# Designing a nanobody against the MyTH4 domain of myosin-XV

The binder covers a patch of helices and adjoining loops on the MyTH4 domain of human unconventional myosin-XV. The surface is mixed, with acidic side chains lying among leucines, valines and other nonpolar groups.

Target sequence: FTKTPLQESLIELSDSSLSKMATDMFLAVMRFMGDAPLKGQSDLDVLCNLLKLCGDHEVMRDECYCQVVKQITDNTSSKQDSCQRGWRLLYIVTAYHSCSEVLHPHLTRFLQDVSRTPGLPFQGIAKACEQNLQKTLRFGGRLELPSSIELRAML

The binder is a nanobody (VHH), with three variable loops, CDR1 to CDR3, on a supporting framework.

Starting sequence: QVQLVESGGGLVQAGGSLRLSCAASGFTISIGASGWYRQAPGKQRELVAAIFISGITIYADFVEGRFTISRGNAKNTVYLQMNSLSVEDTAVYYCATRIARSRRSSATYWGQGTQVTVSS

The predicted pose of the binder on its target:
Amino acid sequence: FTKTPLQESLIELSDSSLSKMATDMFLAVMRFMGDAPLKGQSDLDVLCNLLKLCGDHEVMRDECYCQVVKQITDNTSSKQDSCQRGWRLLYIVTAYHSCSEVLHPHLTRFLQDVSRTPGLPFQGIAKACEQNLQKTLRFGGRLELPSSIELRAML
Amino acid sequence: QVQLVESGGGLVQAGGSLRLSCAASGFTISIGASGWYRQAPGKQRELVAAIFISGITIYADFVEGRFTISRGNAKNTVYLQMNSLSVEDTAVYYCATRIARSRRSSATYWGQGTQVTVSS
């Protein structure tokens, strides 16, 4: 491949940009969970880029939630703490960004099923995620990205 | 001009199948999060299924594995394959797509609806 088509000289369509954002977002979720190499980034770098993407592009908020929920559901990762890190990612995201009315009932039910089923791991953090989501819906989310000290306290 | 047009509704016997189509014009369907909703008489409109930009799907609990949402990017169309239909599935089915209007705003566009009637 040595030449781009003439149509590629046109201004990039927003649909190609959104598709790339969704792909980059999934890679960031995997990197935070330890399921992909960080490539010289810190955990904080990956997290802050994810939160900024959701802040800059409202339509990407539902994508983020769906991707994180996908990765913590039936998690078969060989990485020991992958699922735990995914739940902590969800905890952080629920403090920053609401989800749409389409996703909200499904996300709430997911969180309630985990928090209310005796014997399941992650009951406590699932309840905390539900509380964050309710507060974020009512009052808006946090505006400032976490510091490294804040991230370590949350992990 | 953004437009969504549903088709594929009609009358079907219980246990039967229908495939709903939602043809998009004025935008590329892959840039939006699309969904199927339904509204029975006297009831509130409810989500049936959604497909997100990444291709991740969600379904309402009442679907119970009977329906499949998919996206045909070449035809700029979102589909709902509906199998094992029952009388409780009778409703007007709406397609909706949420797309970016700017960096920090979005809009949801709705189709006109297509009637699905399931007879016993």
């Amino acid at each position: 491949f040595t030449k781009t088509p003439l149509q590629e000289s046109l201004i990039e369509l927003s649909d190609s940009s959104l598709s790339k954002m969704a792909t980059d977002m999934f890679l960031a979720v995997m990197r935070f969970m330890g399921d992909a190499p960080l490539k010289g980034q810190s955990d904080l770098d990956v997290l802050c880029n994810l939160l900024k993407l959701c802040g800059d592009h409202e339509v990407m908020r539902d994508e983020c939630y769906c991707q994180v929920v996908k990765q913590i559901t039936d998690n078969t990762s060989s990485k020991q703490d992958s699922c735990q890190r995914g739940w902590r990612l969800l905890y952080i995201v629920t403090a920053y960004h609401s989800c749409s009315e389409v996703l909200h009932p499904h996300l709430t039910r997911f969180l309630q099923d985990v928090s209310r089923t005796p014997g399941l791991p992650f009951q406590g953090i699932a309840k905390a995620c539900e509380q964050n989501l309710q507060k974020t819906l009512r009052f808006g989310g946090r505006l400032e990205l976490p510091s490294s000290i804040e991230l370590r306290a949350m992990l | 001009q953004v437009q969504l047009v549903e088709s594929g509704g009609g009358l079907v016997q219980a246990g039967g199948s229908l495939r709903l189509s939602c043809a998009a014009s004025g935008f590329t369907i892959s840039i939006g999060a699309s969904g199927w909703y339904r509204q029975a008489p006297g009831k509130q409109r409810e989500l049936v299924a959604a497909i997100f930009i990444s291709g991740i799907t969600i379904y309402a609990d009442f679907v119970e594995g009977r329906f499949t949402i998919s996206r045909g990017n070449a035809k700029n169309t979102v589909y709902l394959q509906m199998n094992s239909l029952s009388v409780e599935d009778t409703a007007v089915y709406y397609c909706a797509t949420r797309i970016a209007r700017s960096r920090r705003s979005s809009a949801t566009y709705w189709g006109q609806g297509t009637q699905v009637t399931v007879s016993s």

All structures and binding outcomes described here are computed predictions, and none is measured. Residues are numbered sequentially along each chain, without an antibody numbering scheme. Each step makes one swap in the incumbent, the best design so far, and is judged against it. The starting design has no reliably modelled position on the target.

## 1. R103T

R103T, in the binder's CDR3, gives a predicted loss. A long, positively charged side chain becomes short and neutral. Neither version is placed on the target with confidence, so no contact explains the result. The starting design remains the incumbent.

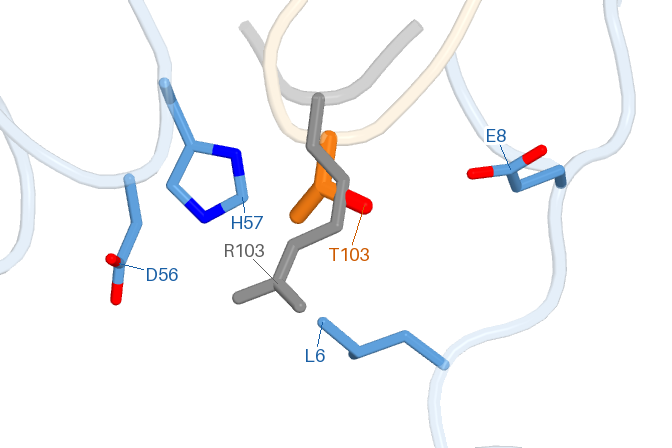
Close-up of R103T, with the old side chain in gray, the new one in orange and target residues L6, E8, D56 and H57 in blue. Only one of the repeated predictions is pictured each time, with dashes for its possible hydrogen bonds; the description keeps to bonds found in a majority of the models.

## 2. F52Y

With F52Y in CDR2, the nanobody is a poorer predicted binder. The swap adds only a hydroxyl to the aromatic ring, but the binding mode is uncertain before and after, so the surroundings of that group are unknown. F52 stays.

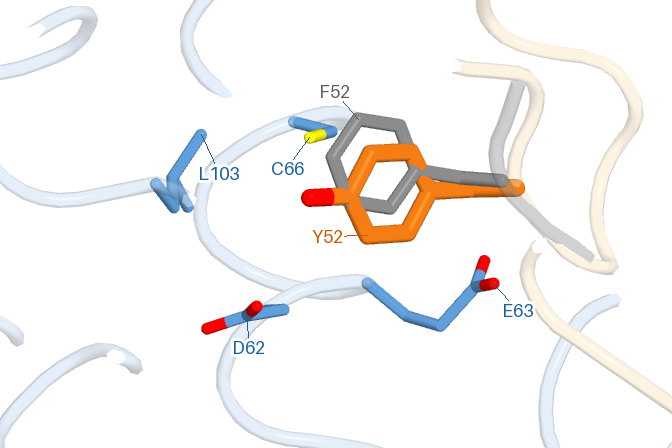
F52Y is shown with target residues D62, E63, C66 and L103.

## 3. S106K

The CDR3 swap S106K brings a predicted loss and is dropped. Lysine adds length and positive charge, yet the nanobody still finds no dependable position. An acidic surface is no guarantee that an added base will help.

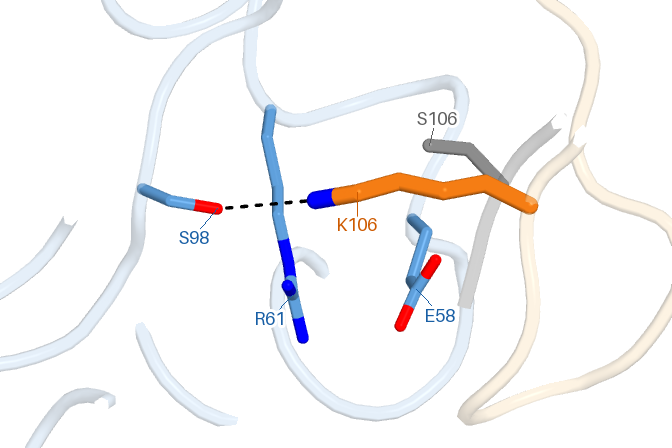
S106K beside target residues E58, R61 and S98, with the old binder laid onto the new pose.

## 4. T28Y

T28Y, in CDR1, makes a poorer predicted binder. A small, branched side chain gives way to a large aromatic one. With both placements unresolved, the loss cannot be traced to a contact, and the incumbent keeps T28.

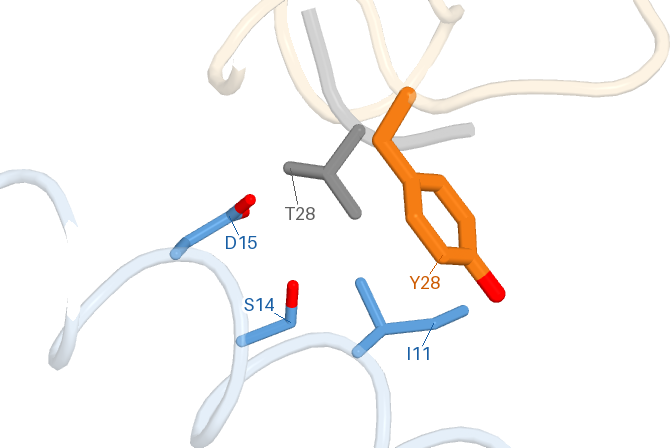
T28Y with target residues I11, S14 and D15.

## 5. I58Q

Making the swap I58Q in CDR2 leads to a predicted loss. Glutamine puts a polar amide where there was only hydrocarbon. Neither model is certain enough to show what that costs, and I58 is retained.

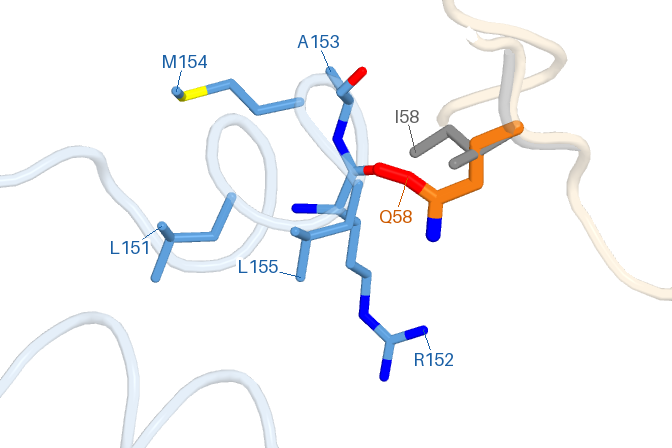
I58Q near target residues L151 to M154, with the old binder superimposed on the new pose.

## 6. S106G

The S106G variant, altered in CDR3, is a poorer predicted binder. Glycine removes the hydroxyl and loosens the backbone. Either change could matter, but there is still no trustworthy interface to inspect. The swap is discarded.

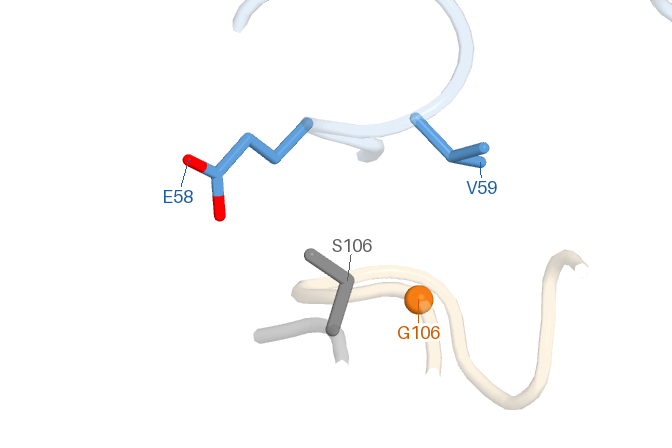
S106G alongside target residues E58 and V59.

## 7. T28N

T28N in CDR1 yields a slight predicted gain and becomes the incumbent. The nanobody now settles well enough for its contacts to be read, although its N28 makes no consistent contact with the target. The effect may be indirect, since asparagine allows backbone shapes that the branched threonine disfavors.

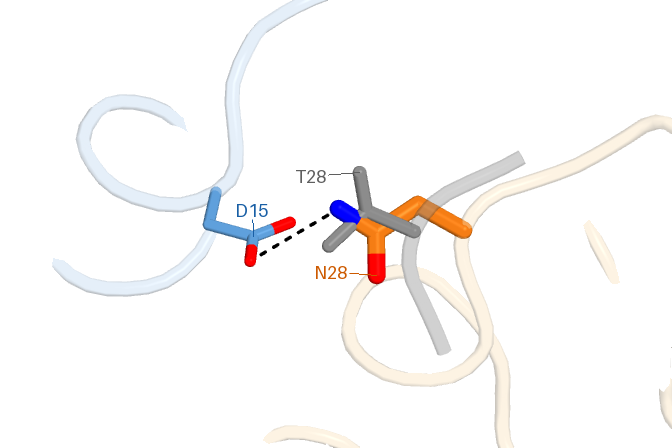
T28N is drawn with target residue D15.

## 8. R101I

R101I, in CDR3, leaves predicted binding about the same. The arginine has no stable partner, whereas the isoleucine hydrogen-bonds through its backbone to target S9. Elsewhere, binder N28 meets target D15, binder Y109 rests against target L6, and binder R103 bonds to the backbone of target D56.

The salt bridge from binder D61 to target R109 disappears, which may offset these additions. The incumbent keeps R101.

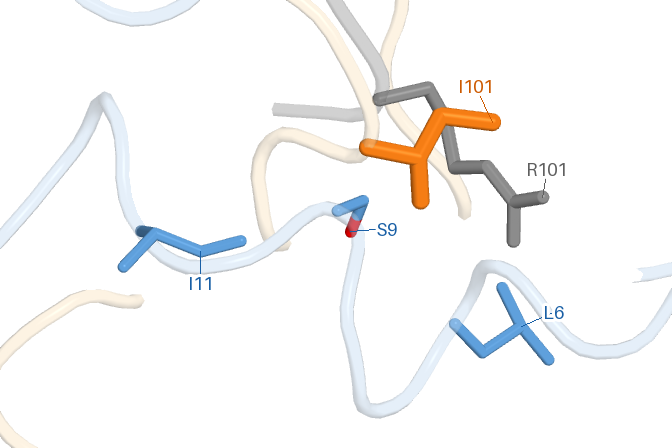
R101I with target residues L6, S9 and I11.

## 9. S102V

S102V in CDR3 causes a large predicted loss. The serine has no persistent target contact, yet with valine the whole nanobody loses its defined placement. A plausible reading is that the loop needs a small or polar residue here to hold its shape. S102 stays.

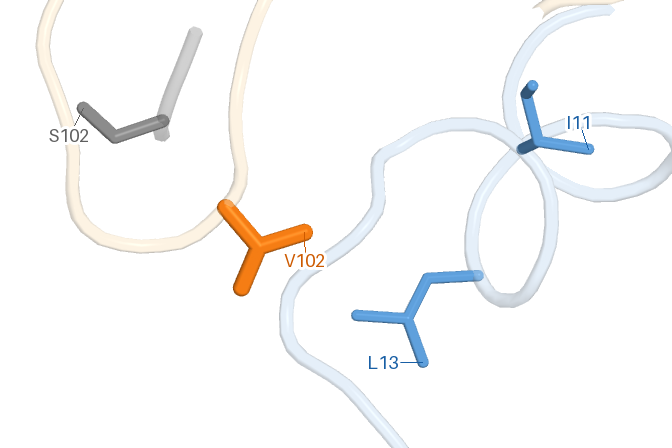
S102V next to target residues I11 and L13.

## 10. I29S

With I29S in CDR1, the design is a far better predicted binder and takes over as the incumbent. Neither side chain touches the target consistently, but the nanobody shifts its position. Binder S30 now lies against target L18, binder A33 meets target V102, and Y37 in the binder's framework hydrogen-bonds to the backbone of target E101. Binder A100 leaves target V59.

Replacing a bulky hydrophobic residue with a small polar one probably lets CDR1 rearrange, so that other residues can sit more comfortably on the target.

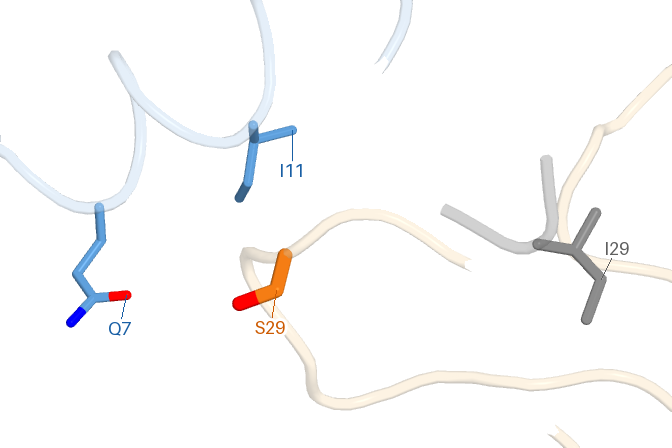
I29S with target residues Q7 and I11, the old binder being overlaid on the new pose.

## 11. S30Y

The CDR1 swap S30Y results in a predicted loss. Serine touches only target L18. Tyrosine keeps that contact, spreads along the target loop from E12 to D15, and hydrogen-bonds to the backbone of target E12, L13 and S14. Binder I53, K75 and S102 also gain contacts with target E63, S19 and I11, respectively.

These added contacts do not explain the loss, though making room for the ring may strain the overall fit. S30 is kept.

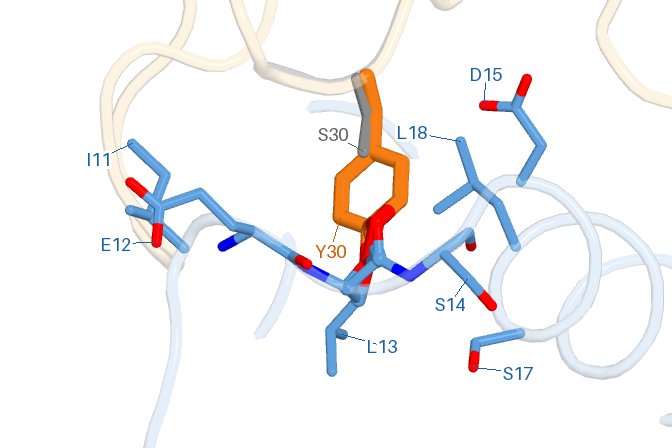
S30Y among target residues I11 to D15, S17 and L18.

## 12. N28Y

N28Y, in CDR1, produces a predicted gain and is carried forward. Neither residue holds a steady contact with the target. Elsewhere, binder D61 is no longer close to target D113, and relief of that repulsion between negative charges may contribute.

Tyrosine at this position is a predicted loss in step 4, where it replaces threonine and its neighbor is still I29. Its value therefore seems to depend on context, perhaps on the loop shape that S29 allows.

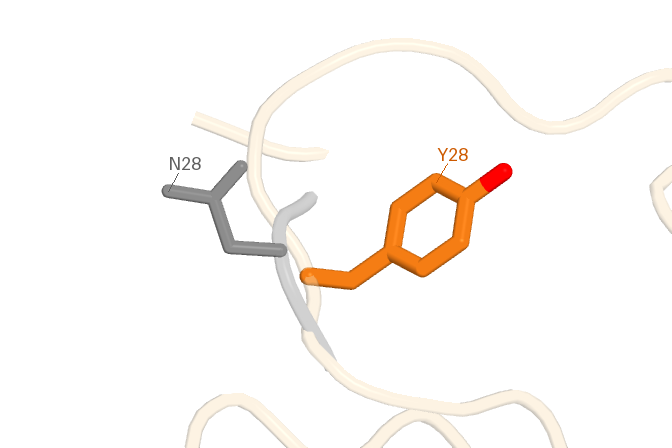
N28Y with the old binder laid onto the new pose and no target residue near enough to draw.

## 13. R103H

R103H in CDR3 makes the nanobody a poorer predicted binder. Like arginine, histidine lies against target H57 and keeps a backbone-to-backbone hydrogen bond with target E58. It adds a hydrogen bond to target H57, while binder K75 gains a salt bridge to target E12.

However, binder R104 loses its salt bridge with target D56, and binder A33 parts from target D62. Those losses may outweigh the additions. The incumbent retains R103.

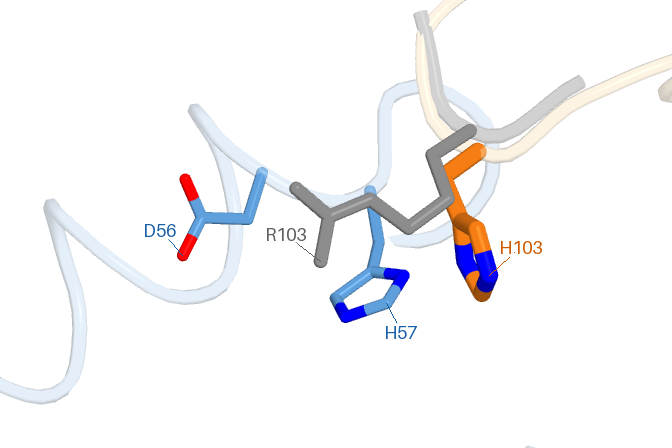
R103H beside target residues D56 and H57.

## 14. I56Y

For I56Y, in CDR2, the outcome is a large predicted loss. Isoleucine sits against C66, Q67 and K70 on a target helix. Tyrosine keeps these partners and also reaches target L6 and F26. Binder Y37, I53 and K75 pick up contacts with target V102, L13 and E12, respectively, but binder S30 comes away from target L18.

The longer side chain may tilt the nanobody out of a fit that suits the compact isoleucine. I56 remains.

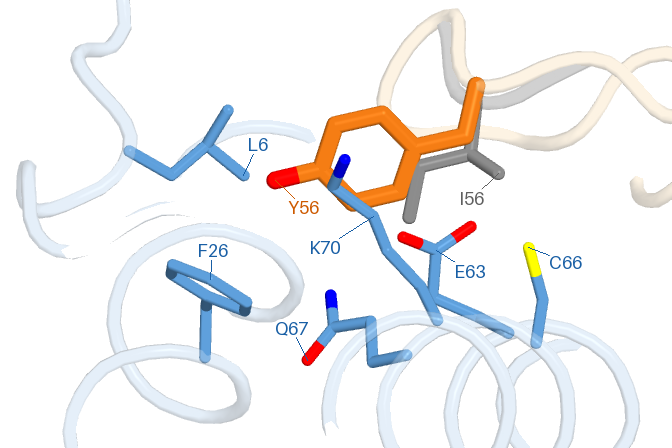
I56Y with target residues L6, F26, E63, C66, Q67 and K70.

## 15. S30W

S30W in CDR1 gives a far poorer predicted binder. Tryptophan preserves the serine's contact with target L18 and also leans on target E12, bonding to its backbone. Binder S29, F52 and I53 gain contacts too. Meanwhile, binder A33 loses target D62 and V102, and binder Y37 loses its bond to the backbone of target E101.

Together with step 11, this suggests that a large ring here engages the nearby target loop at a cost to the wider fit. The swap is not kept.

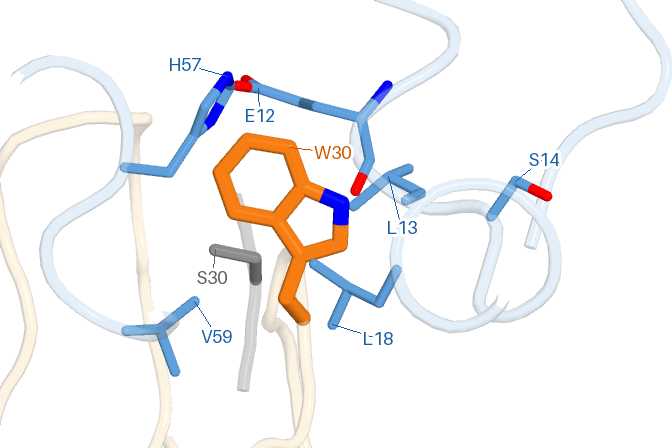
S30W amid target residues E12, L13, S14, L18, H57 and V59.

## 16. S106N

The swap S106N, in CDR3, brings a large predicted loss. Serine hydrogen-bonds to target E58, whereas the asparagine variant can no longer be placed reliably. Lysine and glycine are also predicted losses here, in the starting design, which fits the inference that this position needs a short side chain with a hydroxyl. S106 stays.

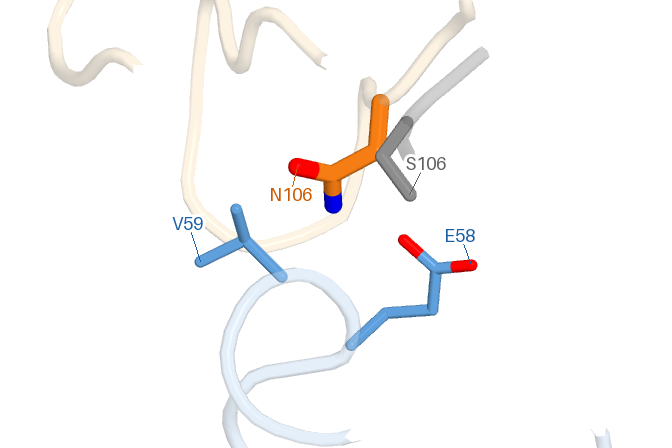
S106N near target residues E58 and V59.

## 17. F52L

After F52L in CDR2, predicted binding is essentially unchanged. Phenylalanine contacts target D62, C66 and L103, and leucine keeps D62 and C66 while trading L103 for E63. Binder F27, S29 and Y37 gain contacts with target E8, I11 and P105, respectively, as binder S30 and A33 lose target L18 and V102.

An aromatic ring appears dispensable here if the side chain stays hydrophobic. With no gain, the incumbent keeps F52.

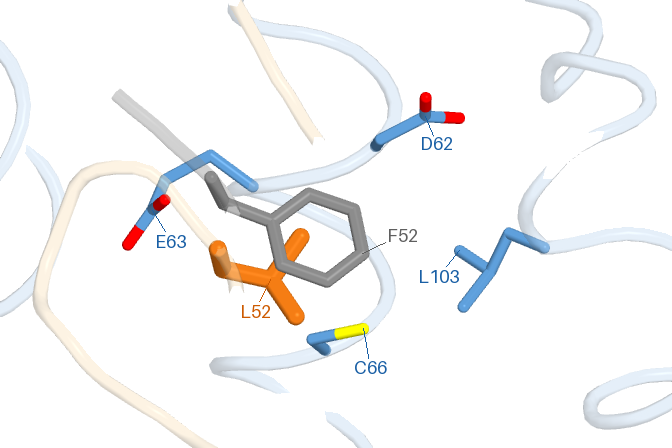
F52L against target residues D62, E63, C66 and L103.

## 18. R103L

R103L, in CDR3, is a predicted loss. Leucine still touches target H57, but the backbone hydrogen bond to target E58 is gone. New contacts from binder S29, Y37 and I53 to target S14, V102 and M60, respectively, apparently do not compensate.

Threonine, histidine and leucine all fall short of arginine here, possibly because a long, positive side chain suits this acidic stretch of the target. R103 is retained.

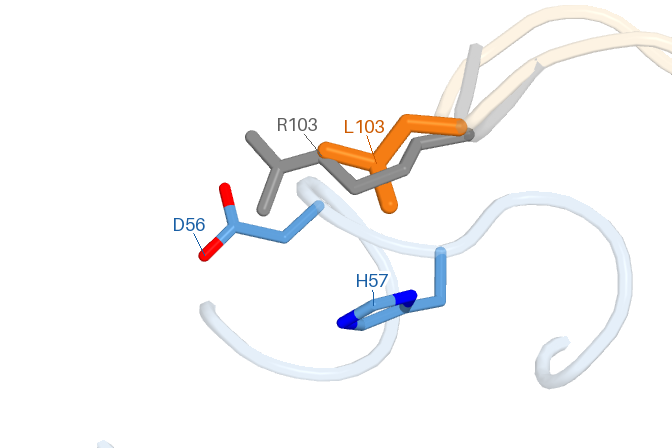
R103L with target residues D56 and H57.

## The best design

The incumbent from step 12 is the best design overall. It is a far better predicted binder than the start, and its interface is modelled with confidence. It differs from the start by I29S and by T28Y, reached by way of N28.

Final sequence: QVQLVESGGGLVQAGGSLRLSCAASGFYSSIGASGWYRQAPGKQRELVAAIFISGITIYADFVEGRFTISRGNAKNTVYLQMNSLSVEDTAVYYCATRIARSRRSSATYWGQGTQVTVSS

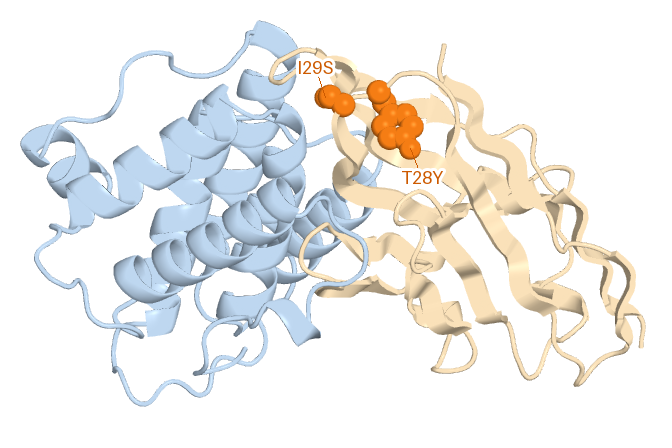
The whole final complex, with the target in pale blue, the binder in pale orange and the side chains that differ from the start as orange spheres.

## What this target wants from a binder

In CDR1, the predictions favor serine at position 29 and, alongside it, tyrosine at 28. Neither touches the target steadily, so they probably act through loop shape and placement. Small residues make the contacts, with binder S30 on target L18 and binder A33 on target D62 and V102.

In CDR2, they favor hydrophobic side chains: phenylalanine or leucine at 52 against target D62 and C66, isoleucine at 56 against target C66, Q67 and K70, and isoleucine at 58 against target H106. Binder S54 and the backbone of binder I53 add hydrogen bonds to target E63.

In CDR3, they favor basic and small hydroxyl-bearing residues facing the target's acids. Binder R103 lies on target H57 and pairs its backbone with that of target E58, while binder S106 also bonds to E58. Binder R104 and R98 form salt bridges with target D56 and E101, respectively, and binder T108 bonds to E101. From the framework, Y37 bonds to the target backbone at E101 and V102, K75 does so at S14, and D61 pairs with target R109. Of these CDR3 and framework residues, only R103 and S106 are tested by swaps.

The predictions disfavor large aromatic residues at binder position 30, tyrosine at 52 or 56, glutamine at 58, valine at 102, and every replacement tried at 103 and 106. They favor preserving the fit across all three loops over adding contacts with a bulkier side chain.